# Side-chain replacements in a minibinder for a DUF4276 family protein

The target is a bacterial DUF4276 family protein.

Target sequence: MSQIVTVGFITEGTTDVRFLSGIIRRTFEDLTWECQQAIEVYPPMALAVSKLGLTFSDYVLEAAKSAETDKLMVLCVHTDADDDSDTETFNNRIAPAFVYTRLKLAPQINPNMVAIVPVRMTEAWMLADKDALKAEIGTDKTDAQLGLIRSPESVADPKETIKEAIRLAFDHRARRSRNQVSISDLYEPLGAIVSLERLALLPSYQKFKEAVREAFRRLNYLH

Starting binder sequence: MSSSGGGDEARRRAIDAEVKRLYAMLEALFDERDSYPAGGPERERVEAEALRLFERFMEVLKLSQ

A model of the two together, with the target as the first chain:
């Protein structure tokens, strides 16, 4: 008997959807190899839940209700750690939202929630695979030439680091190059090709991956 | 609480550790809650305990903010 896993997610920003959709799917698929049975991972569903006028806890609660309506088995909740510590963001935003949601839902609703908390911003995870990043930009310049020599979670502004890398990659070209890549072109492709092994060097991704393992355990797919 | 320095950092870490501990206890209570049938006395007891622990959790969390 084959099993399935259906995943919904919410993000802090709309560009996060394009990158994280791929990362979520691929992380769940990678972890199915640790499970006792064959599991098919359905494409993750970005939930259309408005956060306008909601506290973060109420936003997560509404996402959990939406996931239940759509019969999704796991809810991934993304928020950025705006400083150099994902621990503080987990403690101050994620943990209270998850507890609040579990207290507020009807007794028969058991949300299986997973946090995604990149240090600084989602773009820190895009920096985890600099070879993939350079391939998608379309440059053969070195990490040093592109300002990409720091570890991803030590970079104060990963988004600006990527924008600068793009600018430096095209520095010798005509100002009107039709083929110049913008950062908005990178989110979806990098979600599909960033090495999960290189992501796994980041503590913030390691925490996400372990949370997915716990989600599989709650589904009785993993010991 | 907002001043920086070695003592403030140690206090912040102690508060963060307590938040993490309370969260782990709440997660265990929710797992226990979900093991009981809805409407039964065991589930009601665990839900009441989880609510009390959540109130404690929120009190400690305010110290971290």
């Amino acid at each position: 008997m084959s099993q399935i896993v259906t995943v919904g997610f919410i993000t802090e920003g709309t560009t996060d959807v394009r990158f994280l959709s791929g990362i979520i799917r691929r992380t769940f698929e990678d972890l199915t190899w640790e499970c006792q049975q064959a599991i098919e991972v359905y494409p993750p569903m970005a939930l259309a839940v408005s956060k306008l006028g909601l506290t973060f806890s109420d936003y997560v609660l509404e996402a959990a209700k939406s996931a239940e309506t759509d019969k999704l088995m796991v809810l991934c909740v993304h928020t950025d750690a705006d400083d150099d510590s994902d621990t503080e963001t987990f403690n101050n935003r994620i943990a209270p939202a998850f507890v609040y949601t579990r207290l507020k839902l009807a007794p028969q609703i058991n949300p299986n929630m997973v946090a995604i908390v990149p240090v600084r911003m989602t773009e820190a995870w895009m920096l985890a695979d600099k070879d993939a990043l350079k391939a998608e930009i379309g440059t053969d310049k070195t990490d040093a030439q592109l300002g990409l020599i720091r570890s991803p979670e030590s970079v104060a502004d990963p988004k600006e680091t990527i924008k600068e890398a793009i600018r430096l990659a095209f520095d010798h070209r005509a100002r009107r190059s039709r083929n110049q890549v913008s950062i908005s072109d990178l989110y979806e492709p990098l979600g599909a090709i960033v090495s999960l092994e290189r992501l796994a060097l980041l503590p913030s991704y390691q925490k996400f991956k372990e949370a997915v393992r716990e989600a599989f355990r709650r589904l009785n797919y993993l010991h | 609480m907002s001043s920086s320095g070695g003592g403030d950092e140690a206090r912040r870490r102690a508060i963060d550790a307590e938040v993490k501990r309370l969260y782990a206890m709440l997660e265990a209570l929710f797992d226990e809650r979900d093991s009981y049938p809805a409407g039964g006395p065991e589930r009601e007891r665990v839900e009441a305990e989880a609510l009390r622990l959540f109130e404690r959790f929120m009190e400690v969390l305010k110290l971290s903010q």

All structures here are computed, and every verdict on binding is a prediction drawn from the modelled interface rather than a measurement.

## The nonpolar patch and its neighboring loop

The first design makes two replacements in the starting binder, F30G in helix 1 and F54A in helix 2. Both phenylalanines rest against the target's V99 and L103, with F30 also reaching R102 and F54 reaching Y100. The result is a far poorer predicted binder, so the start remains the incumbent, the best design so far. No reliable bound arrangement emerges. Removing both rings probably strips too much nonpolar surface, and glycine may also loosen the helix, but the two replacements cannot be judged separately.

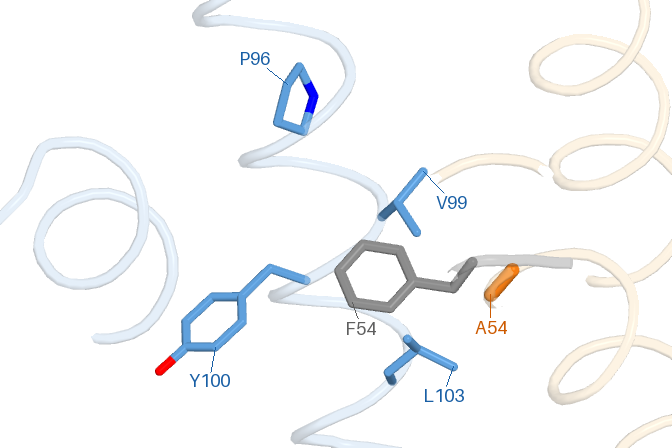
F54A, with the old side chain in gray, the new one in orange and target residues P96, V99, Y100 and L103 in blue. These views use one predicted model apiece and draw its polar contacts as dashes; the text counts only contacts that most of the models share.

Next is E47H in helix 2, where the glutamate only grazes the target's loop residue P107. This design is expected to be a stronger binder and becomes the incumbent. H47 settles against the target's L103, as does the binder's L51. A largely neutral ring is plausibly a better neighbor for leucine than a carboxylate, which prefers to stay in water.

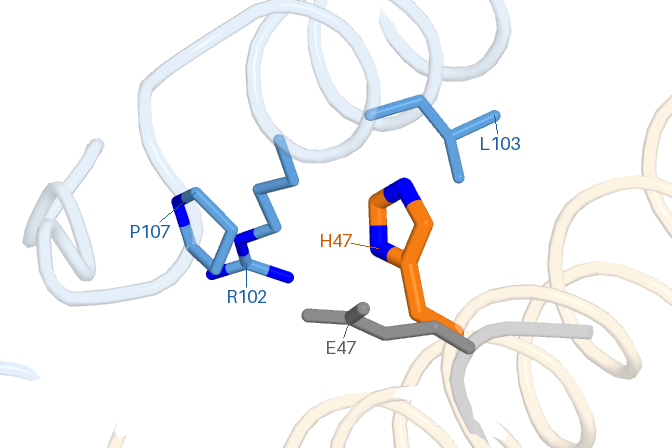
E47H beside target residues R102, L103 and P107.

With H47 in place, R43W replaces a helix 2 arginine that hydrogen bonds to the backbone of the target's P107. It gives a far better predicted binder, and the incumbent now carries both replacements. W43 lies against the target's A106 and P107, while the binder's D34 loses some close contact with the target's N110. Alanine and proline offer nonpolar surfaces that suit a broad indole ring, and covering them is likely worth more than a hydrogen bond from a flexible arginine.

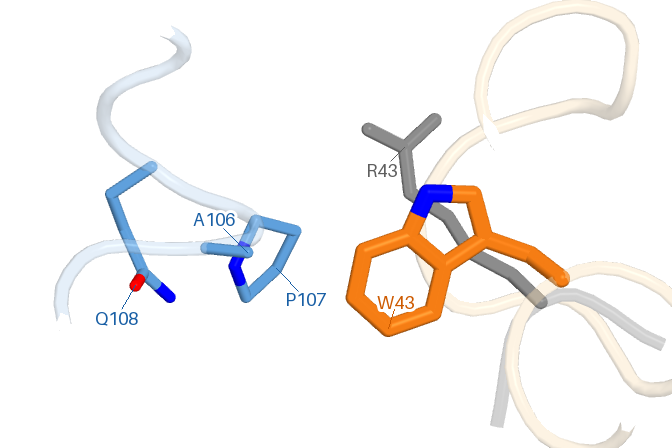
R43W with target residues A106, P107 and Q108.

## Around the target's R102 and N110

D34H and H47E come together. In the incumbent, D34 on helix 1 forms a salt bridge with the target's R102 and a hydrogen bond with its N110, while H47 touches the target's L103. The pair makes a poorer predicted binder and is dropped. H34 leans on N110 without either polar interaction, and E47 hardly reaches L103. The binder's W43 and F54 lose the target's A106 and Y100 respectively, although its E27 gains salt bridges to the target's R102 and R218. Undoing E47H probably accounts for some of the decline, with the share of D34H unknown.

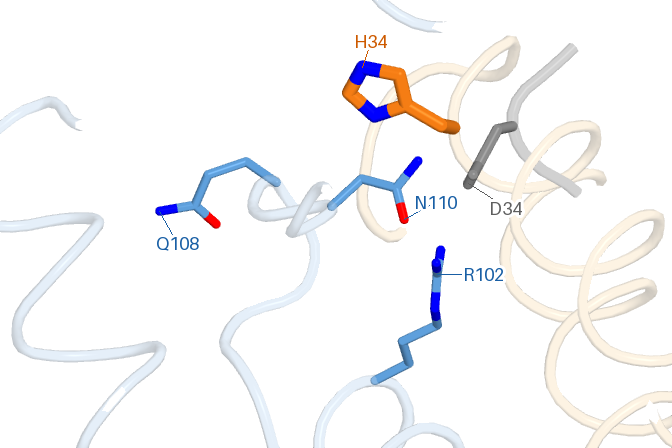
D34H near target residues R102, Q108 and N110.

One position earlier in helix 1, R33H replaces an arginine that hydrogen bonds to the backbone of the target's R102 while sitting near that residue's positive charge. This design is expected to be a much weaker binder, and R33 stays. The histidine makes only glancing contact with the target's A106. The hydrogen bond is gone, but the contacts alone do not explain so large a decline.

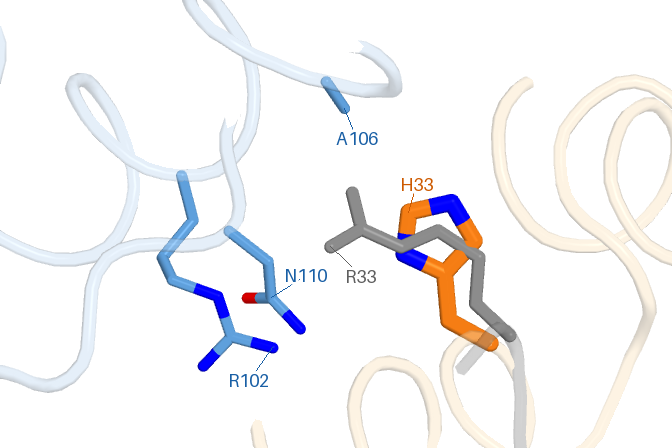
R33H with target residues R102, A106 and N110.

R33T exchanges the same arginine, with its backbone bond and nearby like charge, for a small polar residue. Predicted binding is about the same, and the incumbent is unchanged. T33 scarcely meets the target's R102. Since threonine also gives up the hydrogen bond, that bond appears dispensable, and its loss is not enough to account for the histidine result.

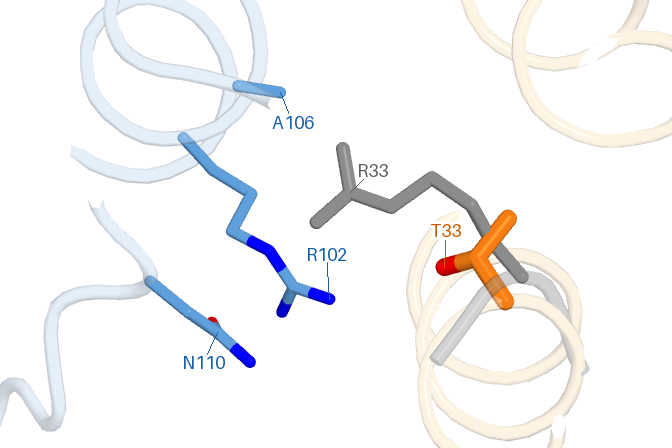
R33T with target residues R102, A106 and N110.

## Nonpolar contacts along both binder helices

V19R and D34N both fall in helix 1. V19 sits against the target's N91, and D34 has its salt bridge to the target's R102 and hydrogen bond to N110. The combination is a far poorer predicted binder and is set aside. R19 keeps contact with N91 and adds a hydrogen bond, but N34 only brushes N110. The binder's S64 loses its bond to the target's N92, while its E27 pairs with R102. Either the extra bulk at 19 or the missing charge at 34 could be responsible.

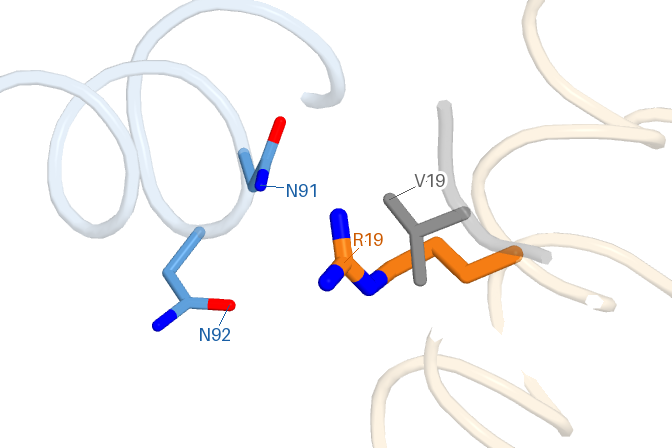
V19R beside target residues N91 and N92.

Another design combines V19H with W43V, changing the valine against the target's N91 and the tryptophan over its A106 and P107. It is expected to be a far weaker binder, so neither replacement is kept. The modelled placement is too uncertain to read contacts from. Given the effect of R43W alone, losing the large ring is a reasonable suspect, though histidine at 19 may contribute.

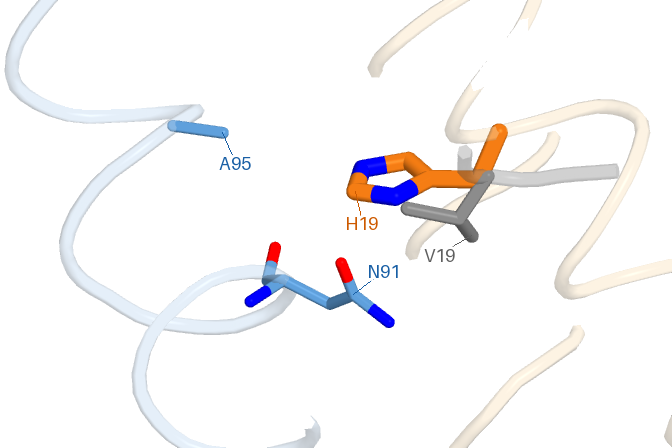
V19H near target residues N91 and A95.

On helix 2, F54I is paired with L61N. F54 contacts the target's V99, Y100 and L103, and L61 fits against its N91, N92 and P96. Predicted binding is much weaker, and the incumbent stands. I54 retains V99 and L103 but misses Y100, and N61 trades the leucine's contacts for a hydrogen bond to the N91 backbone. The binder's F30 also loses V99, and its R33 loses the bond to the target's R102. New salt bridges from the binder's E27 and D31 to the target's R218 do not compensate. Reduced nonpolar coverage is the likely cause, though neither replacement is isolated.

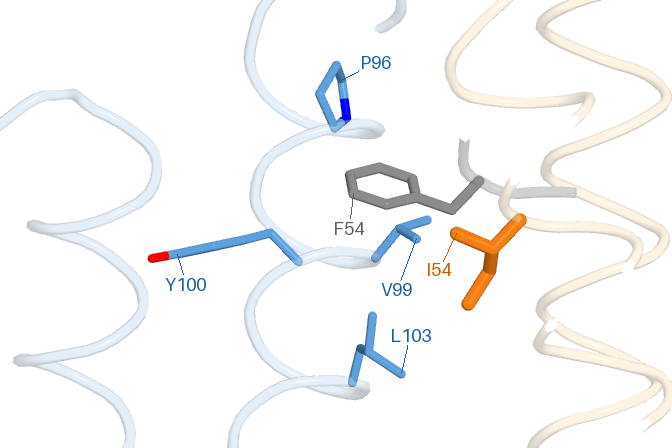
F54I among target residues P96, V99, Y100 and L103.

## The polar edges of the interface

R33E reverses the charge of the arginine bonded to the backbone of the target's R102. It comes with G39N in the binder's loop, where the glycine lightly touches the target's P107. The design is an equally good predicted binder, more or less, and is not carried forward. E33 forms a salt bridge with R102, and N39 stays at the fringe of P107. Turning repulsion into attraction may yield little here because water competes for both charges.

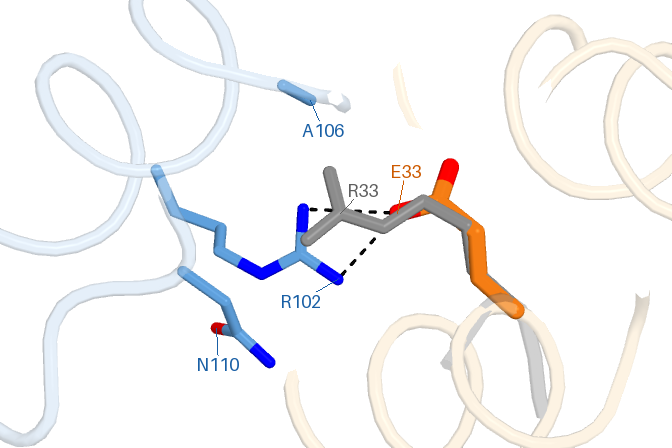
R33E with target residues R102, A106 and N110.

E27D shortens a helix 1 acid that, in the incumbent, has only marginal contact with the target's R218. Expected binding is essentially unchanged, so E27 remains. D27 forms salt bridges with the target's R102 and R218. The cost of pulling water off these charges may cancel their attraction, a reason to be wary of judging a design by its salt bridges.

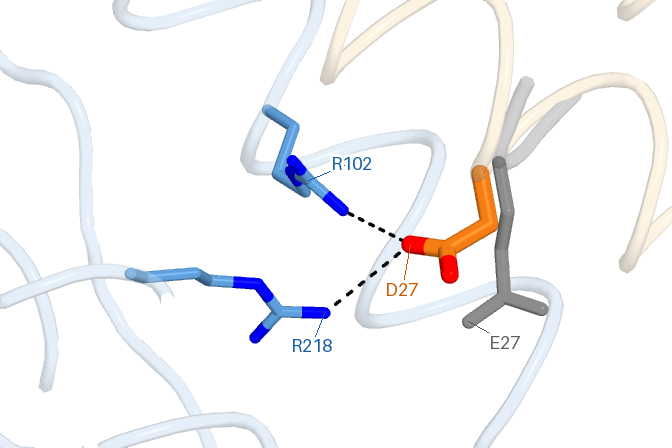
E27D with target residues R102 and R218.

D16N and K20S sit about a turn apart on helix 1. D16 just skims the target's N91, and K20 has no consistent partner on the target. Together they give a better predicted binder, and both join the incumbent. N16 nestles against the target's E88 and hydrogen bonds to it, its backbone bonds to N91, and S20 bonds to N91 as well. Removing a negative charge near E88 and offering short polar groups to N91 could both help, so the credit belongs to the pair.

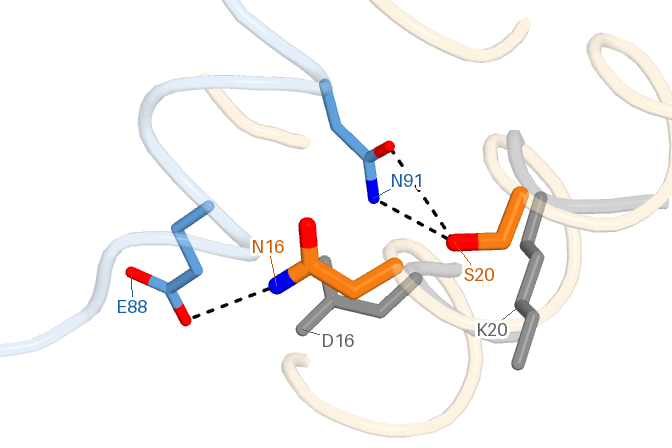
D16N and K20S beside target residues E88 and N91.

N16K then replaces the new asparagine, with its hydrogen bonds to the target's E88 and N91. The design is expected to bind about as well as the incumbent, which keeps N16. K16 stays against E88 and forms a salt bridge with it, while the binder's S64 loses its bond to the target's N92. Apparently either a neutral donor or a positive charge can partner this glutamate.

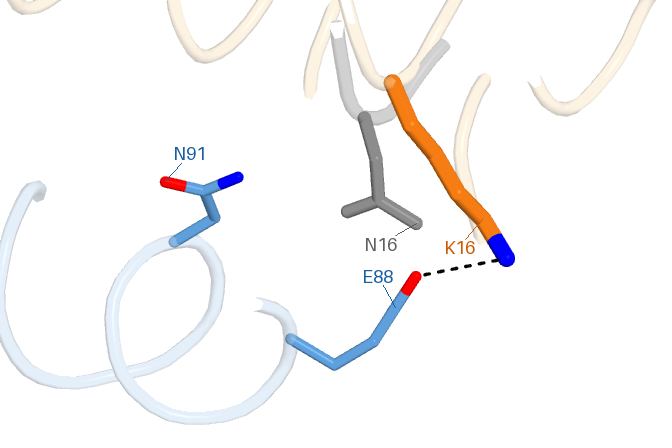
N16K beside target residues E88 and N91.

R12K and F30Q alter two distant parts of helix 1. R12 forms a salt bridge with the target's E88, and F30 covers its V99, R102 and L103. Predicted binding stays roughly level, and neither is adopted. K12 has no lasting target contact, and Q30 loses V99 but keeps R102 and L103, hydrogen bonding to the L103 backbone. Elsewhere on the binder, D31 pairs with R102 and A38 meets the target's P107, while R33 loses its hydrogen bonds and N16 sits less snugly on E88. These gains and losses may offset each other.

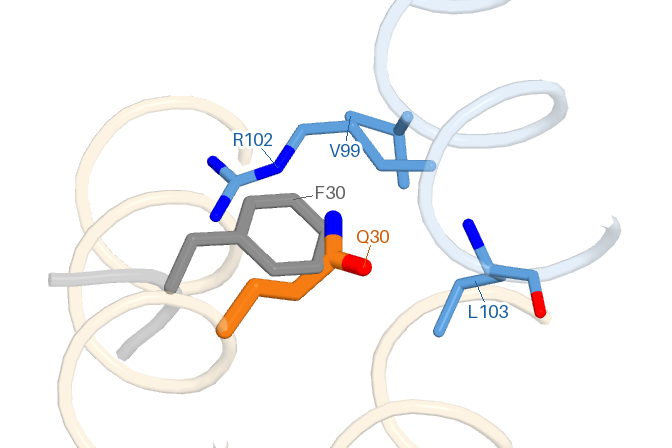
F30Q with target residues V99, R102 and L103.

S20T adds a methyl group to the serine that hydrogen bonds to the target's N91. The result is a comparable predicted binder, and S20 is retained. T20 makes the same bond, which suggests that the methyl is accommodated but adds little.

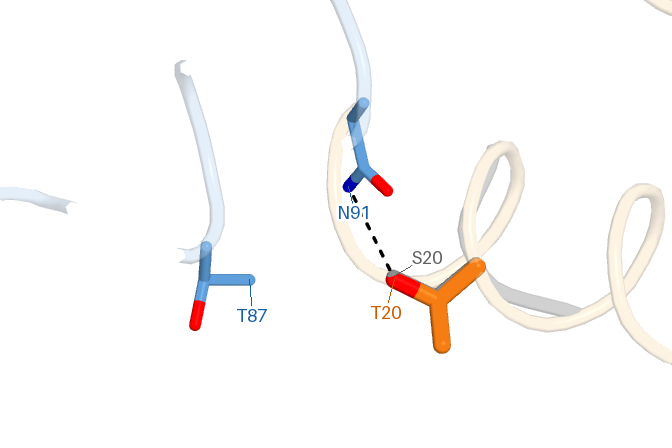
S20T near target residues T87 and N91.

## Around the target's V99 and R218

F54W enlarges the helix 2 ring that contacts the target's V99, Y100 and L103. Expected binding hardly moves, so the incumbent keeps F54. W54 holds V99 and L103 but not Y100. The binder's D31 gains salt bridges to the target's R102 and R218, while its R33 loses a hydrogen bond to the target's N110 and its L61 slips off the target's N92. This patch seems to accept either aromatic residue without rewarding the extra size.

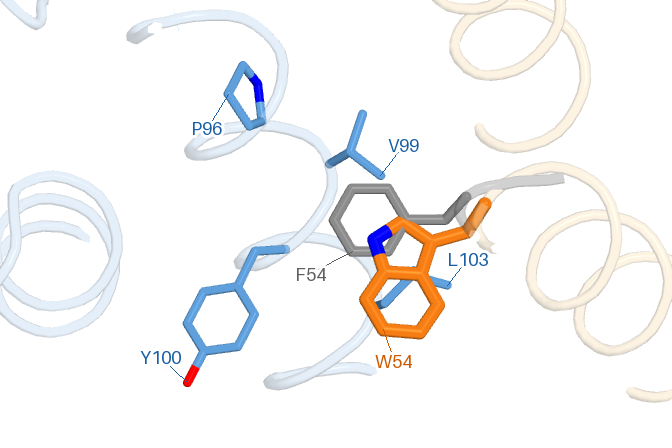
F54W among target residues P96, V99, Y100 and L103.

F30L puts a smaller nonpolar residue in place of the helix 1 ring over the target's V99, R102 and L103. It is a similar predicted binder and is not taken up. L30 retains only R102. Again the binder's D31 pairs with the target's R102 and R218, and its R33 loses the bond to the target's N110. Together with the glutamine variant, this suggests that position 30 does not require a ring.

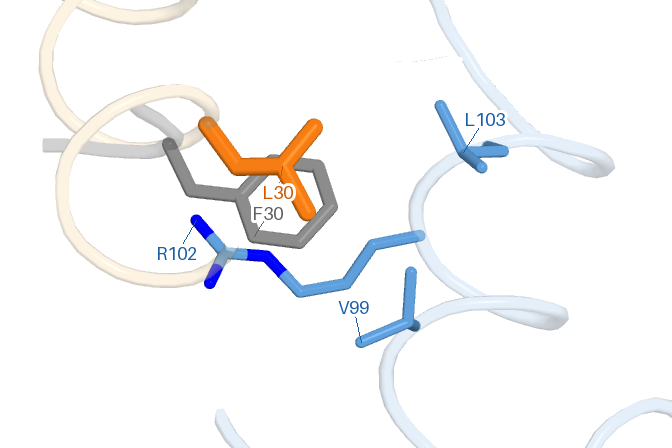
F30L with target residues V99, R102 and L103.

D31Q neutralizes a helix 1 aspartate lying close to the target's E214, which is also negative. The design is expected to be neither a stronger nor a weaker binder, and D31 stays. Q31 has no persistent target contact, and the binder's N16 gains a hydrogen bond to the target's N91. The repulsion is probably mild, perhaps tempered by water and the target's nearby arginines.

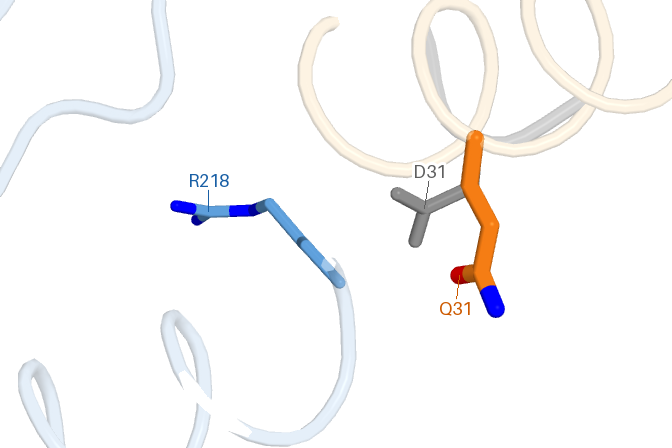
D31Q near target residue R218.

## The whole interface

The best design overall carries E47H, R43W, D16N and K20S. It is expected to be a much stronger binder than the start, and its interface is modelled with confidence.

Final binder sequence: MSSSGGGDEARRRAINAEVSRLYAMLEALFDERDSYPAGGPEWERVHAEALRLFERFMEVLKLSQ

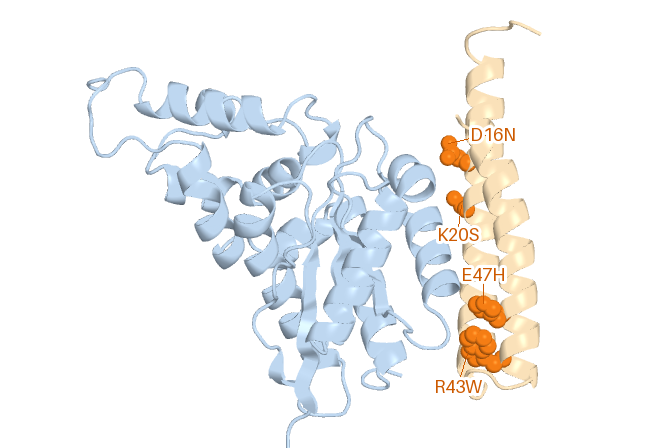
The whole final complex, with the target in pale blue, the binder in pale orange and the side chains that differ from the start as orange spheres.

The predictions favor broad nonpolar coverage of the target's helical surface at A95, P96, V99, Y100 and L103. The binder supplies it through Y23, L26 and F30 on helix 1, and L51, F54, F57 and L61 on helix 2. Position 54 accepts phenylalanine or tryptophan, and position 30 tolerates leucine or, alongside R12K, glutamine. Y23, L26, L51 and F57 are never varied, so their roles rest on modelled contacts alone.

The clearest predicted gains extend this coverage toward the target's loop, with tryptophan at binder position 43 over A106 and P107, and histidine rather than glutamate at 47 beside L103. At the other end, the target's E88 and N91 favor polar partners: asparagine or lysine at binder position 16, combined with serine or threonine at 20.

The predictions argue against shrinking the binder's F54 together with F30 or L61, and against histidine at 33. Keeping V19 and D34 is prudent, since every design that changes them is a poorer predicted binder, though always with a second replacement present. Extra salt bridges to the target's R102 and R218 bring no evident predicted gain, so they are a poor reason to give up nonpolar contact.